Sle1_048 is a protein from Streptomyces, and the sequence used here may be just one domain of it. The site in question was a mostly helical surface rich in arginine and lysine, with neighboring loops and strands.

The target: MAITTLAPADYSPAPIADPVTYKEAALLFMETGYPEFQSNLKTVVRKLTRWGTQDGLRTERRGGVDHVSFSDLLEAHARRHPSPGRP

The starting binder, an antibody Fv: VH: QVQLQQSGPRLVRPSQTLSLTCAISGDSVSSRGKDWSWIRQSPSRGLEWLGRTDYNGSWENDYAVSVKSRITVNPDTSRNQFTLQLNSVTPEDTALYYCARLDYEVDAFDIWGQGTLVTVSS VL: QSALTQPASVSGSPGQSITISCTGTSSNNIGNNDVSWYQQHPDKAPKVLLYEVSKRPSGVSSRFSGSKSGNTASLTISGLQAEDQADYHCSSDGKSNPLVFGGGTKLTVL

In silico complex, binder last:
Amino acid sequence: MAITTLAPADYSPAPIADPVTYKEAALLFMETGYPEFQSNLKTVVRKLTRWGTQDGLRTERRGGVDHVSFSDLLEAHARRHPSPGRP
Amino acid sequence: QVQLQQSGPRLVRPSQTLSLTCAISGDSVSSRGKDWSWIRQSPSRGLEWLGRTDYNGSWENDYAVSVKSRITVNPDTSRNQFTLQLNSVTPEDTALYYCARLDYEVDAFDIWGQGTLVTVSS
Amino acid sequence: QSALTQPASVSGSPGQSITISCTGTSSNNIGNNDVSWYQQHPDKAPKVLLYEVSKRPSGVSSRFSGSKSGNTASLTISGLQAEDQADYHCSSDGKSNPLVFGGGTKLTVL
């Protein structure tokens, strides 16, 4: 363990494990049934893209298209919809 | 400061193609988090969104259902502009045409071109 | 027929408050969507007045406020002034088209 911490990475960042395009993510969010995602596809894409920019989410190009972690988008959604009982 | 400057002909004959150009300064047509749209206005119909181009991971376009079969919106990164091409025009396409930027942070058209009045007449 | 319904005209006297409504249709429900408002003076391009229902861009007077209840958004102008005489347009996300506009409201200051 100490050896791995002594060699600061000059590695490329690890590939995104659960990659989606913003379009793929939008389709998944639209399937949830939550009213805020019951709009047209591009509107949901714009919303998710805004979250990615605001939260500084990492992207990775695959096949000429940017991909983002779906888990990161789920966390971005959760940050904007906190648990019930908050003031 | 971001500015949009429109250009193109003001008179088009029926059945021809209407072509307009919107030049961008102070921003890039390929900026993420932005859409580049064409919107027209007539006394009888008000403001009508026609279509857009955007680069948010890949180049994409969307078009209004009413014009989808006749419209093309193209970016030109080398000249930092985007164009409207509307085929097979009729007098009902007579309108004041605007280009506009939609900023995703506000989800609203925050920058507009000066407008181009296009008359479709024989 | 416009995608969002606005009254064709509204009038008020200087110093009064007025409200302009913007109601979604069955094809374009706005209950869960952001709404933006644009002010347009004669022979000028529209200018964004409000976004995200009630937020004001820098330089827009606090006399302009917005709200939404159910499928209806409202623009309220308090302390009405002569220069408020203009056309006002609402916009929101549409079901088929990504963006739609209301039919516009002409505000006359008497």

Binder residues are marked HC (heavy chain) or LC (light chain), while unmarked ones belong to the target. Numbering runs sequentially along each chain. All structures came from models, and their effects on binding were computed rather than measured. Each round made one or more swaps in the parent sequence, meaning the best design up to that point.

Round 1 introduced HC p.Arg32Gln and LC p.Asn33Pro, and what we saw was looser predicted binding. HC Arg32, in CDR-H1, had formed a salt bridge with Asp66, while LC Asn33, in CDR-L1, only grazed Ser39. The variant could not be placed reliably on the target, and this round could not divide the blame.

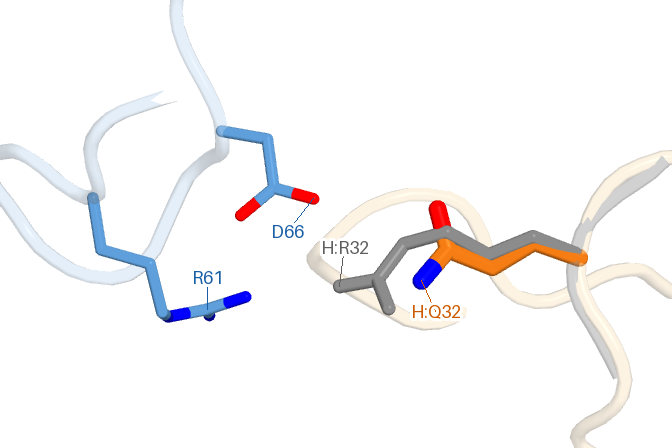
HC p.Arg32Gln is overlaid on the parent's pose near Arg61 and Asp66, with the old side chain gray, the new one orange and target residues blue. Only one of the repeated predictions is pictured each time, with dashes for its possible hydrogen bonds; the text counts only contacts that most of the models share.

Round 2 brought us to HC p.Arg32Gln alone, which hurt predicted binding. Glutamine relieved the like-charge encounter with Arg61 but gave up the salt bridge to Asp66, and was left skimming the surface. HC Tyr55 also lost its hydrogen bond to Arg61. The salt bridge was apparently worth more than the repulsion cost, and the arginine stayed.

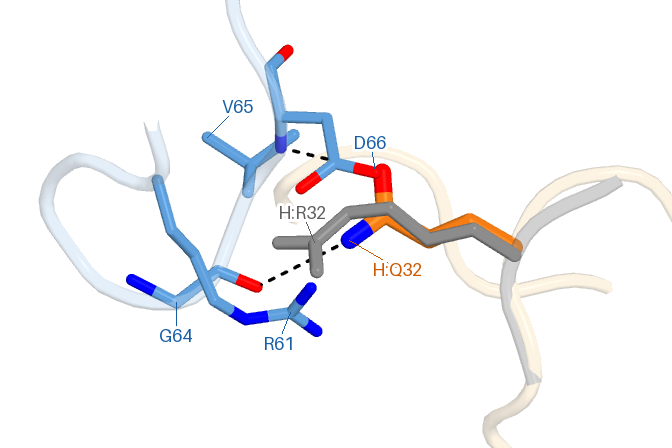
HC p.Arg32Gln is shown near Arg61, Gly64, Val65 and Asp66, with the old binder laid onto the new pose.

It was through HC p.Gly57Asp and LC p.Pro98Tyr that round 3 modified the binder, and its predicted affinity rose. In CDR-L3, LC Tyr98 kept the proline's backbone hydrogen bonds to Asn40 and Thr43, rested against Lys42 and Thr43, and added a hydrogen bond to Arg46. In CDR-H2, HC Asp57 traded the glycine's backbone hydrogen bond with Asp66 for packing against Val65. Elsewhere, LC Lys95 gained a hydrogen bond to the backbone of Gln38.

A broad ring with a polar tip plausibly suited those long, basic target side chains, although neither swap was tested alone. Both entered the parent sequence.

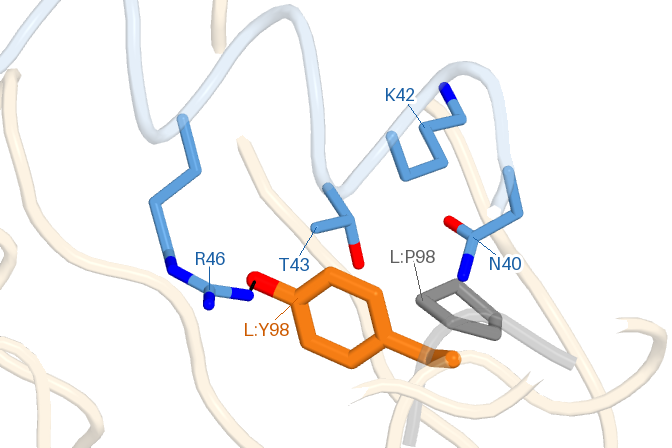
LC p.Pro98Tyr is shown with Asn40, Lys42, Thr43 and Arg46.

In round 4, LC p.Lys95Ser rendered the binder far less potent in the predictions. The lysine had reached the backbone of Gln38, whereas serine only brushed Ser39 and Asn40. LC Gly94 and LC Asn97 lost their backbone hydrogen bonds to Asn40, though LC Ser96 picked one up. The long side chain may have helped hold CDR-L3 in register with this target loop.

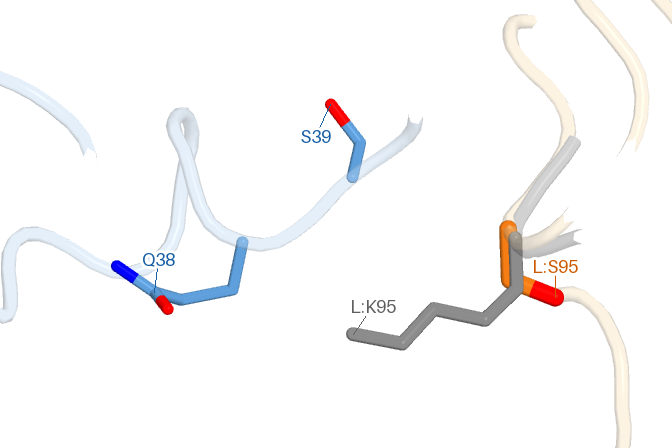
LC p.Lys95Ser appears beside Gln38 and Ser39.

With LC p.Asp93Gly in round 5, affinity was expected to decrease sharply. This CDR-L3 aspartate had formed salt bridges with Arg46 and Lys47 while lying against Ser39 and Thr43. The glycine variant gave no trustworthy model of the complex, probably because it removed a negative charge from a very positive patch.

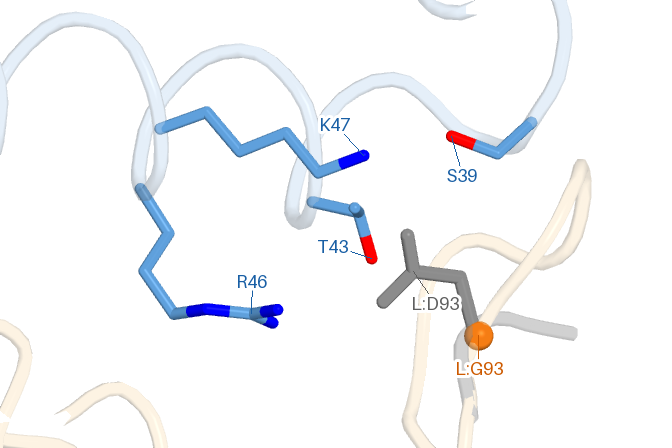
LC p.Asp93Gly is overlaid on the parent's pose among Ser39, Thr43, Arg46 and Lys47.

Round 6 paired HC p.Asp107Tyr with LC p.Lys95Ser, and here the swaps greatly lowered predicted binding. HC Asp107, in CDR-H3, had made a salt bridge with Arg46 and leaned on Arg50, and LC Lys95 had held Gln38. No dependable pose emerged. Since the serine had been very costly alone, the tyrosine's share remained unclear.

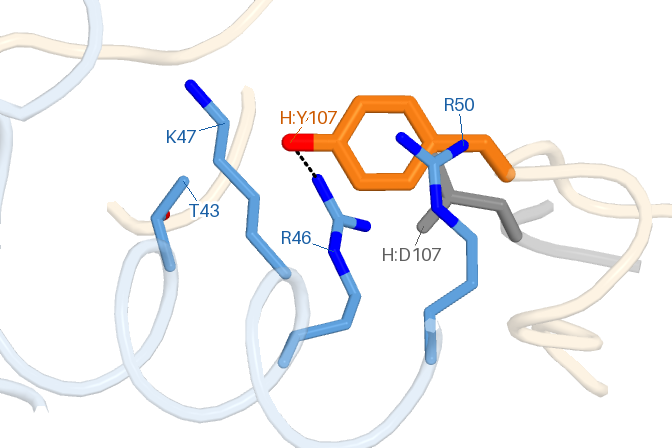
HC p.Asp107Tyr is shown with Thr43, Arg46, Lys47 and Arg50.

When round 7 introduced HC p.Asp57Leu, we saw much looser modelled binding. Leucine might have seemed a natural partner for Val65, yet it made only glancing contact there, where the aspartate had packed. Farther away, LC Lys95 let go of Gln38 and HC Glu105 lost its backbone hydrogen bond to Arg50, although HC Asp107 gained a salt bridge to Arg50. These distant changes suggested that the whole binder had shifted.

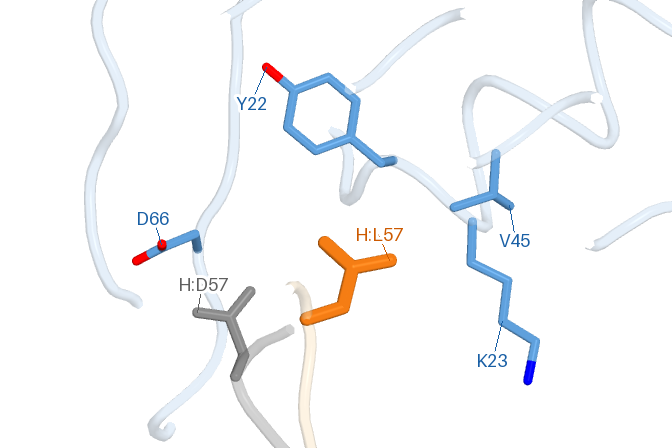
HC p.Asp57Leu is shown near Tyr22, Lys23, Val45 and Asp66, with the old binder laid onto the new pose.

The subject of round 8 was HC p.Asp107Trp, which badly hurt predicted binding. A large neutral ring could not replace the salt bridge to Arg46, and the model found no convincing way to seat the variant. Lost charge, added bulk near Arg50, or both could have been responsible, a reading that also fit the earlier tyrosine.

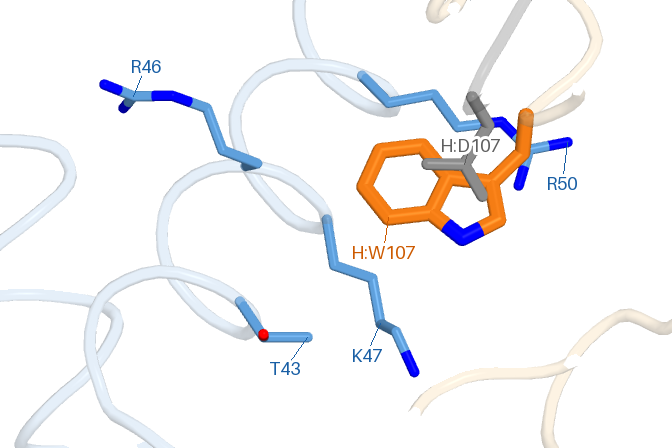
HC p.Asp107Trp appears among Thr43, Arg46, Lys47 and Arg50.

Round 9 modified the binder through HC p.Arg52His, and its computed affinity rose. This CDR-H2 arginine had pressed against Lys42, putting positive charge beside positive charge. Histidine, mostly uncharged at neutral pH, preserved the packing and presumably removed the repulsion. The swap joined the parent sequence.

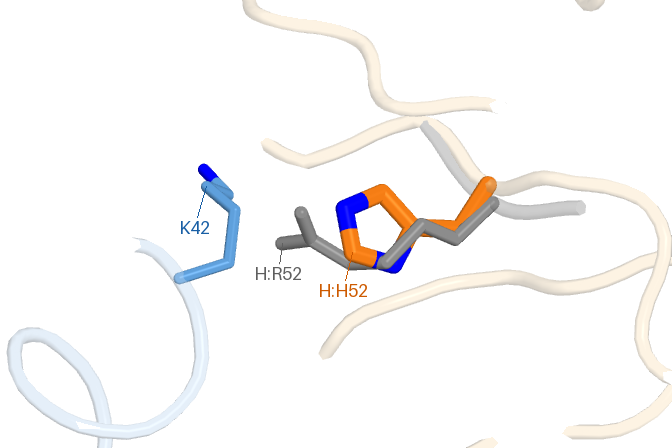
HC p.Arg52His is shown beside Lys42.

In round 10, HC p.Arg32Gln and LC p.Asp93Leu rendered the modelled binder far less potent. Together they removed the charges that had paired HC Arg32 with Asp66, and LC Asp93 with Arg46 and Lys47. The resulting pose was too uncertain to interpret, but the outcome agreed with the earlier losses on neutralizing either position.

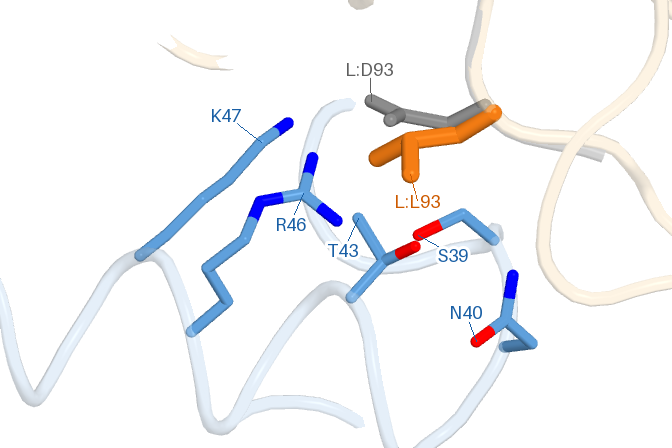
LC p.Asp93Leu is overlaid on the parent's pose with Ser39, Asn40, Thr43, Arg46 and Lys47.

Given HC p.Arg32Gln and HC p.Glu105Ser in round 11, affinity was predicted to decrease. The salt bridge to Asp66 disappeared again. In CDR-H3, HC Ser105 settled against Thr53, where the glutamate had made a backbone hydrogen bond to Arg50, and CDR-L3 lost some of its hold on Asn40. The glutamine alone might have explained the decline, so the serine's effect stayed unresolved.

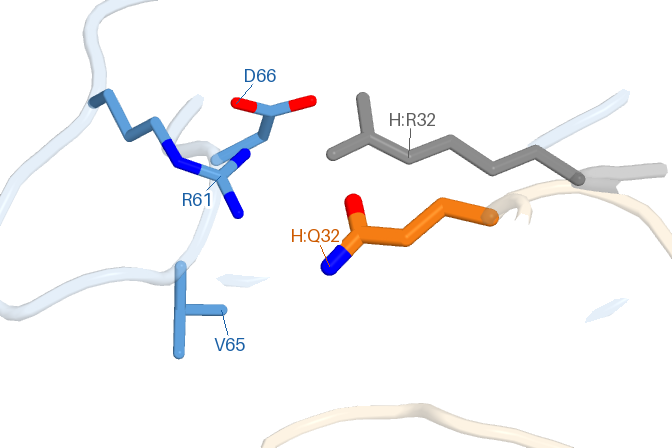
HC p.Arg32Gln is shown with Arg61, Val65 and Asp66.

Round 12 combined HC p.Asp57Gly with LC p.Asn33Pro, and here the pair raised predicted binding. In the parent's latest model, HC Asp57 had mixed surroundings: it formed a salt bridge with Arg61, packed against Val65 and hydrogen bonded to the backbone of Asp66, but also sat near that residue's negative charge. The restored glycine reached Arg61 through its backbone, perhaps with less electrostatic strain.

LC Pro33 hardly touched Lys47, just like the asparagine before it, so its contacts explained nothing. Neither swap could claim the gain alone, and both were carried forward.

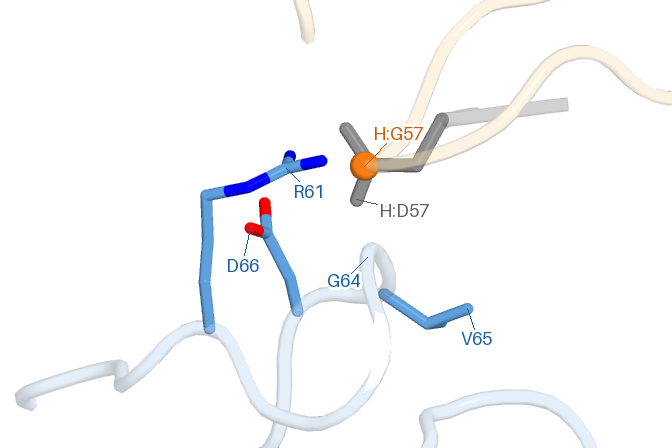
HC p.Asp57Gly appears with Arg61, Gly64, Val65 and Asp66.

Introducing LC p.Gly94Lys in round 13 gave looser predicted binding. The position kept its backbone hydrogen bond to Asn40, and the new side chain found no partner. Meanwhile, LC Tyr98 lost both its packing and its backbone hydrogen bond with Thr43. Adding a side chain here may have nudged CDR-L3 out of shape.

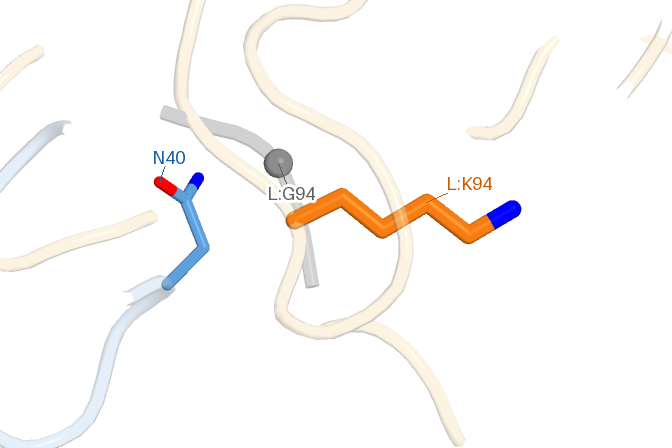
LC p.Gly94Lys is shown beside Asn40.

Round 14 turned to HC p.Asn56His and HC p.Gly57Glu, which hurt computed binding. HC His56, like the asparagine, made only faint contact around Thr49. HC Glu57 lay against Thr21 and Val65 but lacked the glycine's backbone hydrogen bond to Arg61. That loss was one possible cause, and a new salt bridge from HC Glu60 to Lys42 did not rescue the pair.

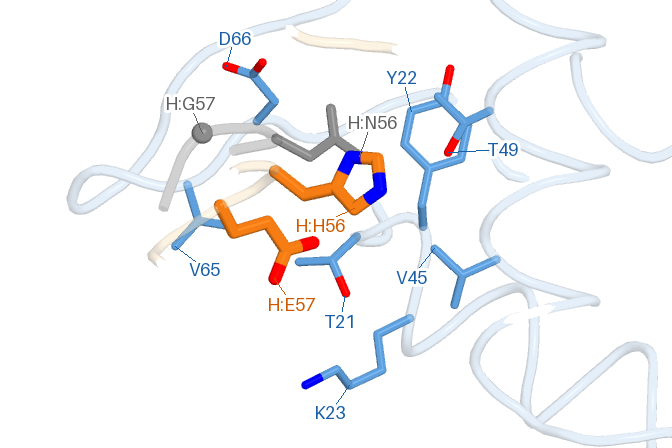
HC p.Gly57Glu and HC p.Asn56His are shown with Thr21, Tyr22, Lys23, Val45, Thr49, Val65 and Asp66.

It was through LC p.Glu52Gln and LC p.Gly94His that round 15 changed the binder, and its predicted affinity fell. In CDR-L2, the neutral glutamine surrendered a salt bridge and scarcely reached Arg50, which also lost its hydrogen bond with the HC Glu105 backbone. LC His94 retained the backbone bond to Asn40 and added nothing. The missing charge was a likely cause, though replacing LC Gly94 had been costly before.

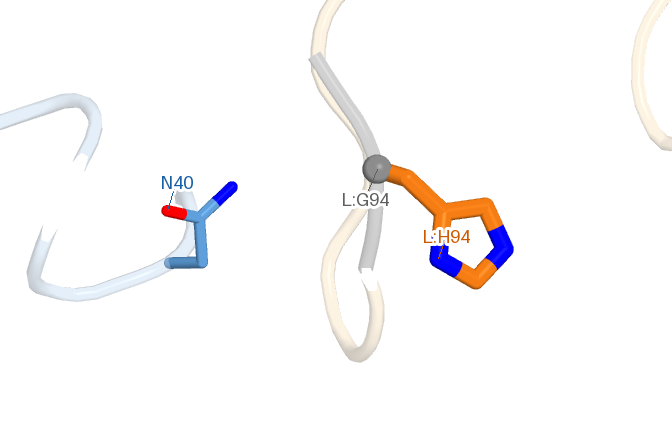
LC p.Gly94His appears next to Asn40.

In round 16, HC p.Gly57Gln and LC p.Asn97His left the binder less potent in the predictions. HC Gln57 packed against Val65 and Asp66 and bonded to the latter's backbone, but gave up the link to Arg61. LC His97 lost the asparagine's backbone hydrogen bond to Asn40. Either loss may have outweighed the gains, which included new polar contacts from HC His52 and HC Glu60 to Lys42.

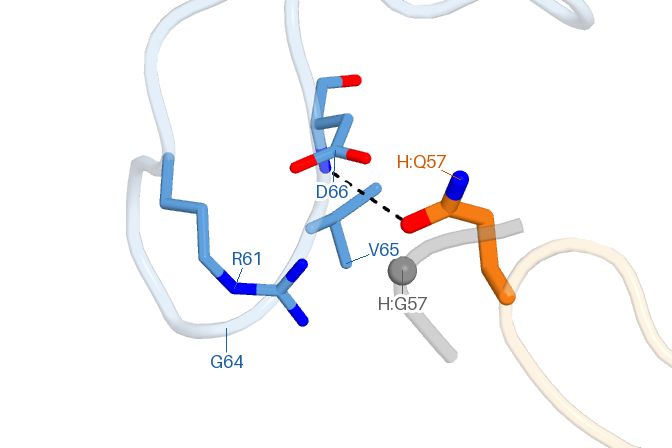
HC p.Gly57Gln is shown with Arg61, Gly64, Val65 and Asp66.

The best design overall came from round 12. It carried HC p.Arg52His, LC p.Asn33Pro and LC p.Pro98Tyr, with HC Gly57 back as it began. Its interface was modelled with confidence, and it was predicted to bind far better than the starting design.

Its sequence: VH: QVQLQQSGPRLVRPSQTLSLTCAISGDSVSSRGKDWSWIRQSPSRGLEWLGHTDYNGSWENDYAVSVKSRITVNPDTSRNQFTLQLNSVTPEDTALYYCARLDYEVDAFDIWGQGTLVTVSS VL: QSALTQPASVSGSPGQSITISCTGTSSNNIGNPDVSWYQQHPDKAPKVLLYEVSKRPSGVSSRFSGSKSGNTASLTISGLQAEDQADYHCSSDGKSNYLVFGGGTKLTVL

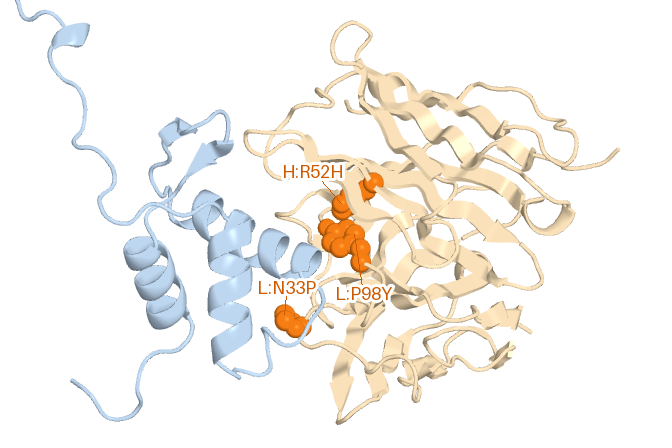
The whole final complex is shown with the target pale blue, the binder pale orange and side chains that differ from the start as orange spheres.

For this target, the predictions favored acidic side chains facing the helix that carries Arg46, Lys47 and Arg50. The clearest evidence came from HC Asp107 and LC Asp93, although in the final model LC Asp93 contacted Ser39 and Thr43 while LC Asp34 paired with Arg46 and Lys47. LC Glu52 probably helped at Arg50. Charge preferences were local: HC Arg32 was favored opposite Asp66, but beside Lys42, HC His52 did better than arginine.

Around Gln38 to Thr43, the predictions favored a CDR-L3 with its backbone hydrogen bonds intact, a small LC Gly94 and a long LC Lys95. The aromatic LC Tyr98 looked valuable too, though it arrived with a second swap, as did LC Pro33 and the restored HC Gly57. The changes to avoid, by these predictions, were neutralizing the salt-bridging residues that anchored the site, putting large rings in place of HC Asp107, shortening LC Lys95, and placing bulky side chains at LC position 94 or HC position 57.